The surface this binder covers is a mostly greasy patch on an anti-sigma factor antagonist from Planctomycetota. Its helices supply M25, S58, L59, M61, G62, Q66, I89, A90, T93 and S94, with R69 adding a positive charge. Its loops supply D24, F55, M56, A57, R95 and L96.

Target sequence: MPTTITVIESADTFTHVQIIGPLDMAGVGAIDLKLTAATATRRKHTILDMTEVPFMASLGMGLLVQIARALTAREQRLILLTPSDTVAIAIRTSRLDTVMPIAESLEAAHGLLKA

The binder is a 69-residue minibinder that meets this patch with its first two helices and the short loop before them.

Starting binder: MLTKESLKILLNMVKNAKPEDRKIVYKQMKGDGASEEFLEKLKKTDPNNKPEFVKLFKKEFKKQIKKLQ

This is the structural model for those sequences.
Amino acid sequence: MPTTITVIESADTFTHVQIIGPLDMAGVGAIDLKLTAATATRRKHTILDMTEVPFMASLGMGLLVQIARALTAREQRLILLTPSDTVAIAIRTSRLDTVMPIAESLEAAHGLLKA
Amino acid sequence: MLTKESLKILLNMVKNAKPEDRKIVYKQMKGDGASEEFLEKLKKTDPNNKPEFVKLFKKEFKKQIKKLQ
């Protein structure tokens, strides 16, 4: 019921982490430390799977931007995998898709990591 | 509890949103736990009146910044 994360795959050059549930105030509070530990501290690229995220508020976007900036400082990327139309609109309206690019498939996400 | 980063994101969304997309801003503020008072003011604002909409948000932004400090 509460928002959770799960590590789908941990490889040498990337980690694939899935968020399950909304990234509203309650959801961000539930996972921010766990998500940061699974992503920003890992010294490798992050594919953040948004498939099961029905909604993301600005607190959620703020958390992801902080993770993206921590990764970028180490020449690593944060790629958002398959966000819903609603979440993608929020990301693009806030112009954050340049900071954390959106991929429509896992293949596309890996393509972005090679760029 | 809004952060400095989330407030910047909201301001950009308010500036970029088309009138038909003002529901996005409302949902964002509701999801962030904005007060019922602010949410009611936002609902009453003419979606075609962008200056009024931006003014209302900037007032709330200053209020939230005060709470942080």
């Amino acid at each position: 019921m509460p928002t959770t994360i799960t590590v789908i795959e941990s490889a040498d050059t990337f980690t694939h982490v899935q968020i399950i549930g909304p990234l509203d105030m309650a959801g961000v509070g539930a996972i921010d430390l766990k998500l940061t530990a699974a992503t920003a501290t890992r010294r490798k690229h992050t594919i953040l799977d948004m498939t099961e995220v029905p909604f993301m508020a600005s607190l959620g976007m703020g958390l992801l931007v902080q993770i993206a900036r921590a990764l970028t400082a180490r020449e690593q990327r944060l790629i958002l995998l398959t966000p819903s139309d609603t979440v993608a609109i929020a990301i693009r309206t806030s112009r954050l898709d340049t900071v954390m690019p959106i991929a429509e498939s896992l293949e596309a996400a890996h393509g972005l990591l090679k760029a | 509890m809004l952060t400095k980063e989330s407030l910047k994101i909201l301001l950009n969304m308010v500036k970029n949103a088309k009138p038909e997309d003002r529901k996005i801003v409302y949902k964002q503020m509701k999801g962030d736990g904005a007060s019922e008072e602010f949410l009611e003011k936002l609902k009453k604002t003419d979606p075609n009146n962008k200056p009024e909409f931006v003014k209302l948000f900037k007032k709330e932004f200053k209020k939230q910044i005060k709470k942080l400090q």

Nothing here was measured: the structures are predicted, and each verdict on binding is computed from those predicted interfaces. Each round edits the parent, the best design so far.

## Round 1: S6Q and D32H

Two binder residues around the target's S58 and L59 change together. S6, in helix 1, rests against both. D32, at the end of helix 2, touches both too, and its side chain hydrogen-bonds to their backbone and to the S58 side chain.

S6Q plus D32H, standing against the parent: predicted to underperform it by a wide margin. The parent stays. The model no longer places the binder reliably, so there are no new contacts to read. Losing the aspartate's acceptor-rich, negatively charged group may hurt, but the pair can't be separated.

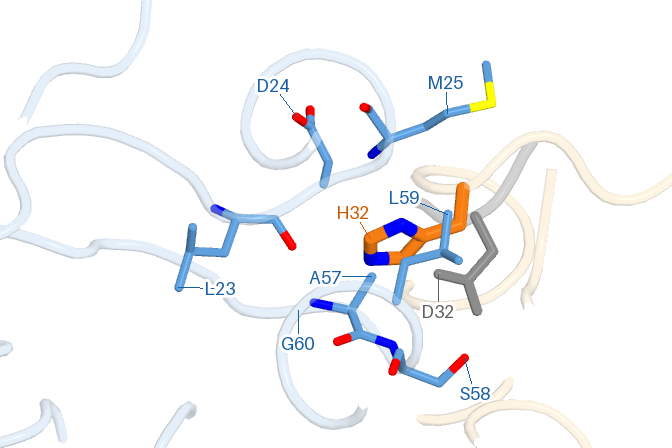
Close-up of D32H laid onto the earlier design's pose, near target residues S58 and L59, with the old side chain gray, the new one orange and the target blue. The close-ups each come from a single predicted structure, whose polar contacts are dashed; a bond that most other predictions lack is treated as absent in the text.

## Round 2: L10R and Q28R

Both edits bring in arginine. L10, in helix 1, sits against the target's S58. Q28, in helix 2, touches A57 and hydrogen-bonds through its side chain to the backbone of M56 and S58.

If L10R and Q28R are built in together, the target is predicted to find the binder a far looser partner. The parent is kept, and the predicted docking is no longer dependable. A likely reason is that two added positive charges suit this largely uncharged patch poorly, though either edit could be to blame.

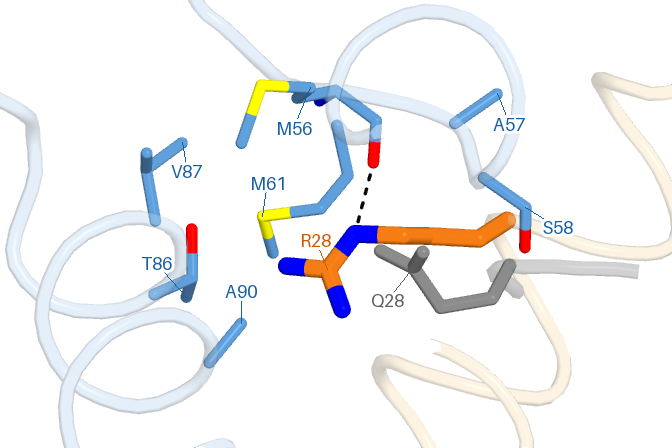
Close-up of Q28R near target residues M56, A57 and S58.

## Round 3: Q28N

Position 28 changes alone, still from the parent's glutamine with its A57 contact and its two backbone hydrogen bonds. Asparagine carries the same amide on a shorter side chain.

As for Q28N, the binder is expected to bind about as well as before, so the parent is unchanged. N28 still touches A57 and keeps the hydrogen bond to the backbone of S58, but not the one to M56. Nearby, I9 now reaches S58. The shared amide probably explains why so much survives.

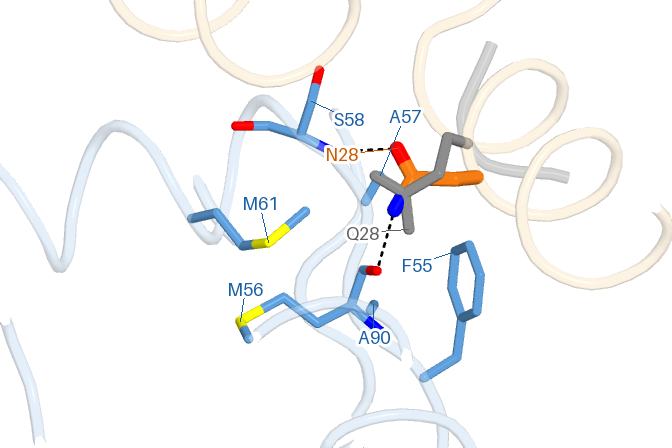
Close-up of Q28N near target residues M56, A57 and S58.

## Round 4: I9S

I9, in helix 1, lies against the target's M61 and L96. Serine is smaller and polar.

I9S, standing against the parent: predicted to match it. The parent stays. S9 still meets M61 but gives up L96. Elsewhere N12 picks up S94, while N16 lets go of R95. The new N12 contact may offset some of the loss.

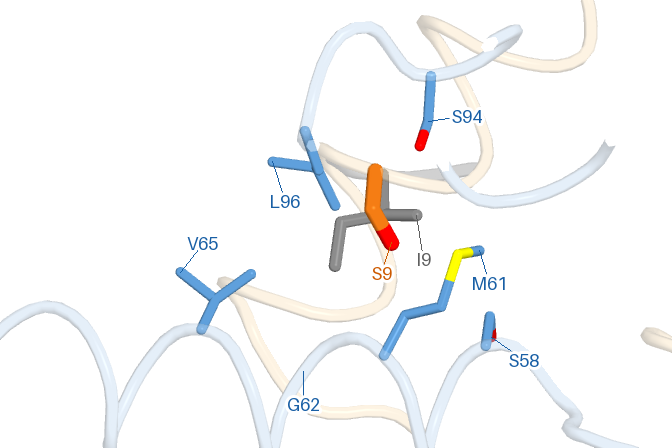
Close-up of I9S near target residues M61 and L96.

## Round 5: M13F and K27M

M13, in helix 1, nestles among the target's M61, A90, T93 and S94. K27, in helix 2, lies along F55. One edit trades a flexible greasy side chain for an aromatic one; the other removes a positive charge.

Build in M13F and K27M, and the target is predicted to find a tighter partner. This design becomes the new parent. F13 concentrates on A90 and T93, M27 stays on F55, and I24 gains T86. An uncharged, greasy side chain plausibly suits F55 better than lysine, but the two edits share the credit.

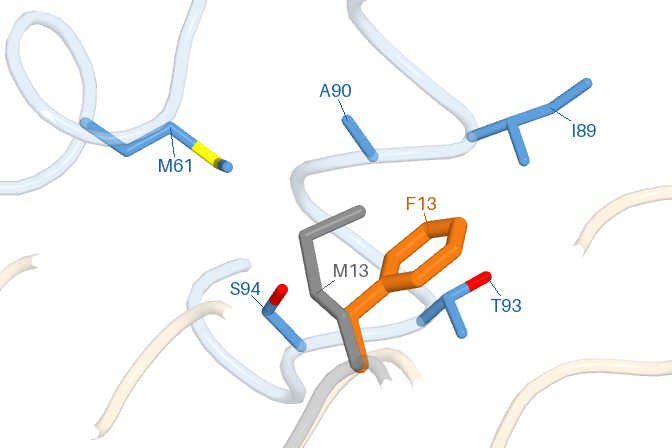
Close-up of M13F near target residues M61, A90, T93 and S94.

## Round 6: E5L

In the parent, E5 of helix 1 forms a salt bridge with the target's R69 and also touches V65. Leucine can't keep the salt bridge, but it offers a greasy surface.

As for E5L, the binder is predicted to bind better, and the edit is carried forward. L5 keeps V65 and adds G62 and Q66. The likely reason is that greasy contact with V65 and its neighbors outweighs the lost charge pairing.

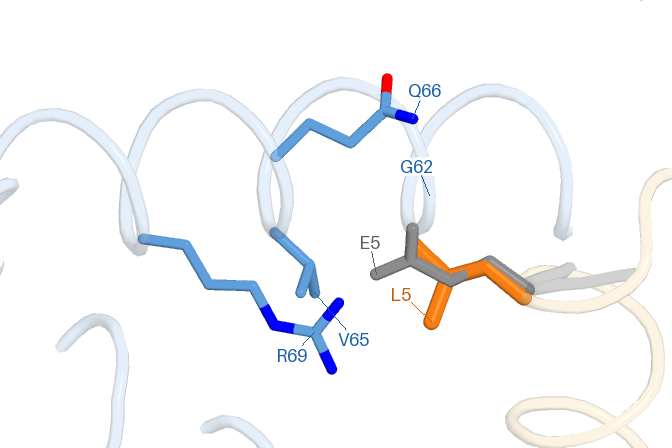
Close-up of E5L near target residues G62, V65, Q66 and R69.

## Round 7: L5Q and Q28W

L5 now touches G62, V65 and Q66. Q28 still rests on A57, though its earlier backbone hydrogen bonds no longer appear in this parent. One edit makes position 5 polar; the other puts a large aromatic at position 28.

L5Q with Q28W, standing against the parent: computed to underperform it by a wide margin. The parent stays, and the binder's placement becomes uncertain. Tryptophan's bulk may be hard to fit, and glutamine gives up leucine's greasy character, but the round doesn't say which matters more.

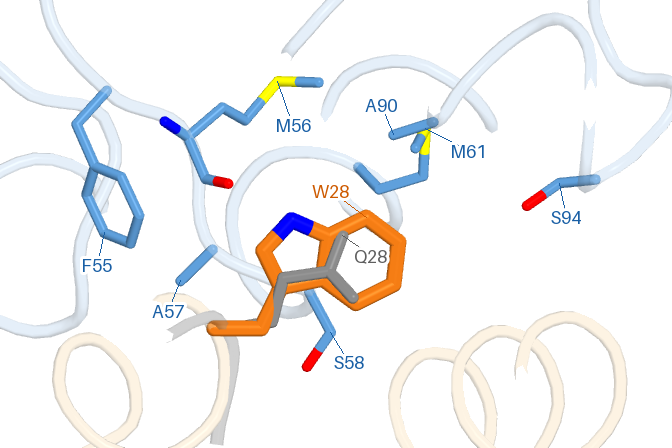
Close-up of Q28W near target residues F55, A57 and M61.

## Round 8: Q28L

Here position 28 changes alone, from a glutamine touching A57 to a greasy leucine of moderate size.

If Q28L is engineered in, the target is predicted to find the binder an unchanged partner, and the parent is kept. L28 holds A57 and adds M61. The backbone of S6 gains a hydrogen bond to S58, while I24 loses T86. These gains and losses may roughly cancel.

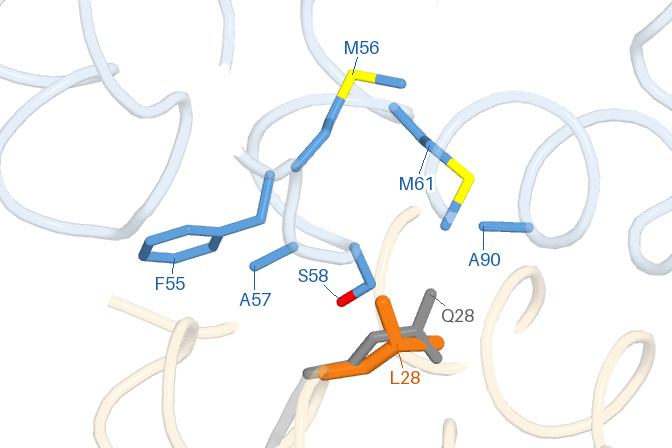
Close-up of Q28L near target residues A57 and M61.

## Round 9: M1F

M1, in the loop before helix 1, makes only glancing contact with the target's M25 and L59. Phenylalanine swaps its flexible chain for a rigid ring.

As for M1F, the binder is expected to bind worse, and the parent stays. F1 has the same faint contacts as before, so they don't explain the drop.

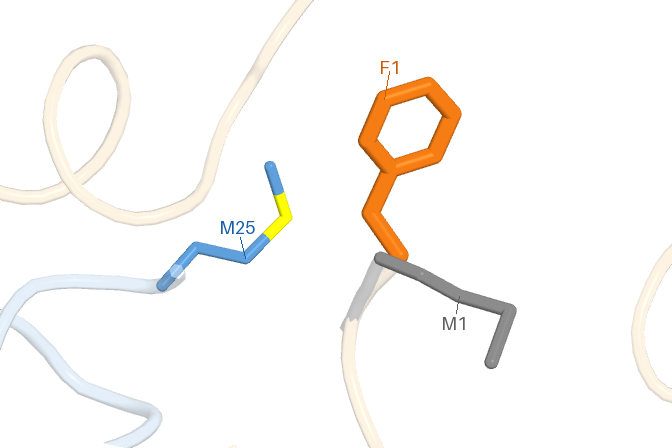
Close-up of M1F near target residue M25.

## Round 10: N12T

N12, in helix 1, lightly brushes the target's T93 and S94. Threonine is a little smaller and exchanges the amide for a hydroxyl and a methyl group.

N12T, standing against the parent: predicted to outperform it. It becomes the new parent. T12 settles more firmly against S94, perhaps because its methyl group suits close contact better than a polar amide.

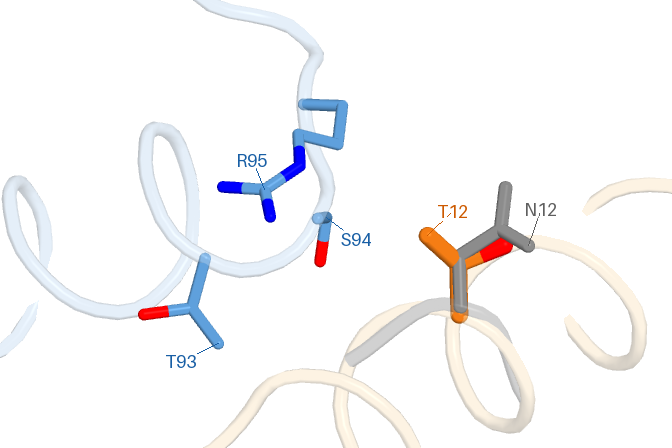
Close-up of N12T near target residues T93 and S94.

## Round 11: M1I and Q28S

M1 still only grazes M25 and L59, and Q28 still touches A57. The edits place a branched greasy residue at the first position and a small polar one at the second.

Put M1I and Q28S in together, and the target is predicted to find a much looser partner. The parent is kept, with no trustworthy docking for the variant. Serine offers less surface to A57 than glutamine does, which may contribute, but the edits can't be judged apart.

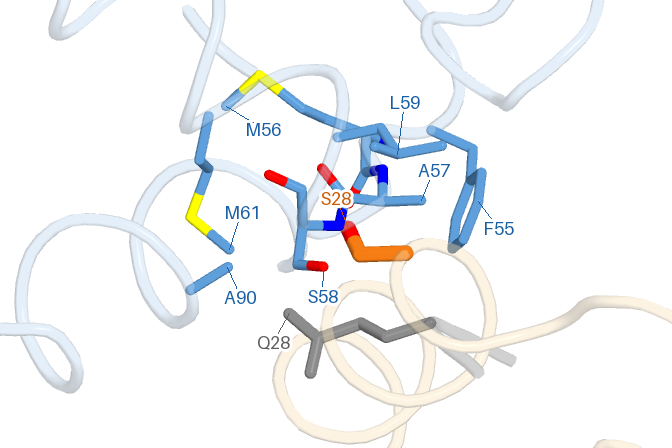
Close-up of Q28S laid onto the earlier design's pose, near target residues A57 and S58.

## Round 12: F13P and M27N

F13 now touches I89, A90 and T93, while M27 lies on F55. Proline enters the middle of helix 1, and a polar asparagine replaces the methionine in helix 2.

As for F13P and M27N, the binder is predicted to bind far worse, and the parent stays. The model can't settle on a binding arrangement. Proline tends to disrupt helices, so it is a natural suspect, but M27N changes at the same time.

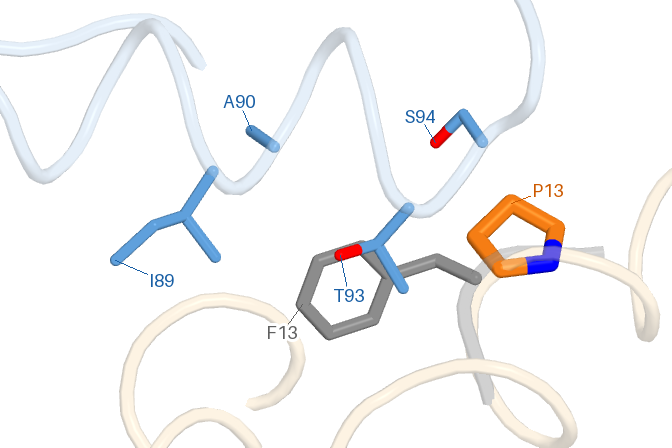
Close-up of F13P laid onto the earlier design's pose, near target residues I89, A90 and T93.

## Round 13: Q28L and L56A

Q28L returns, now on a parent carrying T12. Its partner is L56A in helix 4, where L56 has no steady contact with the target.

Q28L plus L56A, standing against the parent: predicted to outperform it. The pair is carried forward. L28 reaches F55, A57 and M61; T3 gains L59, and the S6 backbone again bonds to S58. L5 trades V65 for Q66, while F13 loses I89 and I24 loses T86. Leucine's greasy contacts may help, but Q28L alone was neutral on an earlier parent, so the credit remains open.

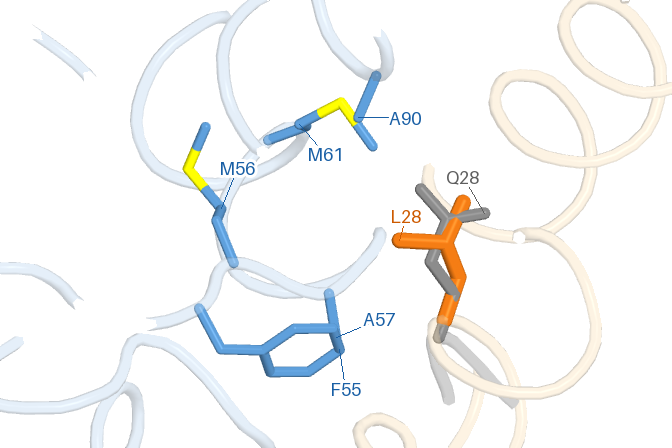
Close-up of Q28L near target residues F55, A57 and M61.

## Round 14: E60N

E60, in helix 4, makes no steady contact with the target. Asparagine removes its negative charge.

If E60N is built in, the target is predicted to find the binder a far looser partner, and the parent stays. N60 makes no contact either. L5 gains V65, but T3 loses L59 and I9 loses S58. Those shifts seem too modest to explain so large a drop.

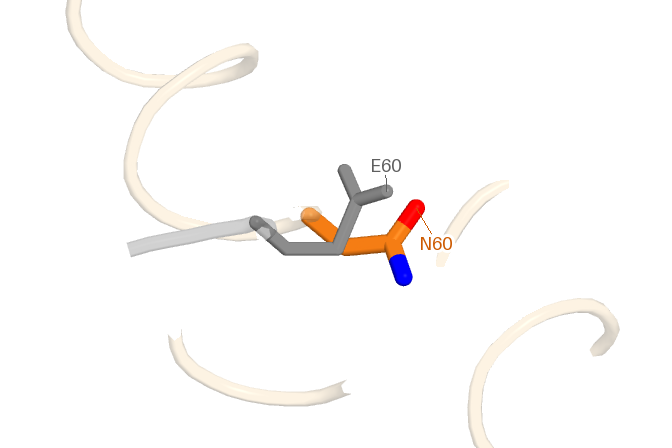
Close-up of E60N, with no target residue close enough to be drawn.

## Round 15: M1Q and S6N

M1 grazes M25 and L59. S6 touches S58 and L59, and its backbone hydrogen-bonds to S58. Both positions receive side chains ending in an amide.

As for M1Q and S6N, the binder is expected to bind worse, and the parent is kept. Q1 faintly meets L59 alone. N6 now hydrogen-bonds through its side chain to the backbone of S58 but no longer rests on L59. L2 gains L59 and L5 swaps Q66 for V65, while T3 loses L59 and I9 loses S58. Less greasy contact around L59 may be part of the cause.

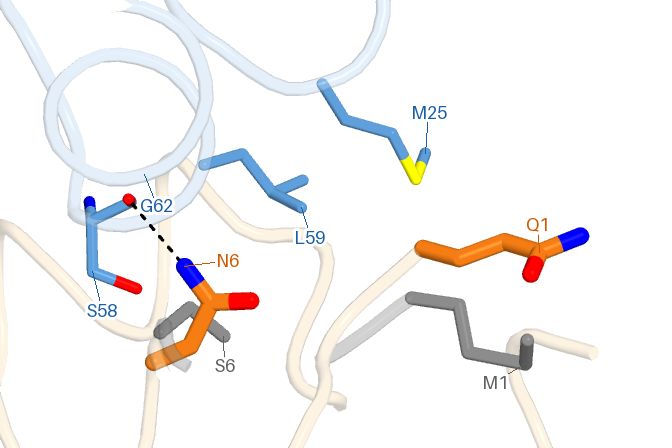
Close-up of M1Q and S6N near target residues M25, S58 and L59.

## Round 16: K23H

K23, in helix 2, has no steady contact with the target. Histidine is an aromatic ring with a weaker claim to positive charge.

K23H, standing against the parent: predicted to underperform it by a wide margin. The parent stays. The variant has no reliable docking, and since K23 touched nothing steadily, the contacts don't explain why.

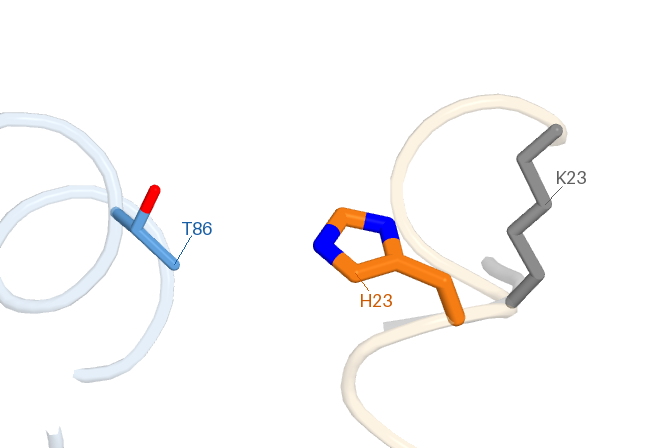
Close-up of K23H laid onto the earlier design's pose, near target residue T86.

## What this target wants from a binder

The best design is therefore the parent from round 13, carrying E5L, N12T, M13F, K27M, Q28L and L56A. It is predicted to bind far better than the start.

Final binder: MLTKLSLKILLTFVKNAKPEDRKIVYMLMKGDGASEEFLEKLKKTDPNNKPEFVKAFKKEFKKQIKKLQ

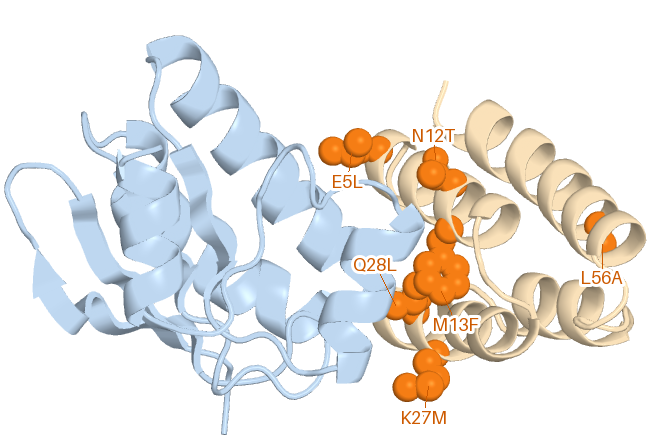
The whole final complex, with the target pale blue, the binder pale orange and the side chains that differ from the start shown as orange spheres.

The predictions favor a greasy helix 1 with small polar residues at chosen points. Position 5 has the clearest lesson: leucine against G62 and Q66 is preferred to a glutamate paired with R69. Position 12 favors threonine beside S94. Phenylalanine at 13, against A90 and T93, and methionine at 27, on F55, arrive together, so they are best kept as a pair. Position 9 is more forgiving, since serine was neutral on the starting design.

Position 28 accepts asparagine or leucine without loss when changed alone. Arginine, tryptophan and serine appear only in pairs that fare far worse, so they are risks rather than proven faults. Leucine is in the best design, though L56A came with it.

Around S58 and L59, the predictions favor keeping S6 and D32; their replacements fail only in company, so the doubt remains. N16, never edited, holds T93 and R95 through contacts and side-chain hydrogen bonds, and is sensibly left alone.

Finally, avoid treating residues away from the interface as free to change. M1F, E60N and K23H each lower the prediction on their own, for reasons the contacts don't reveal.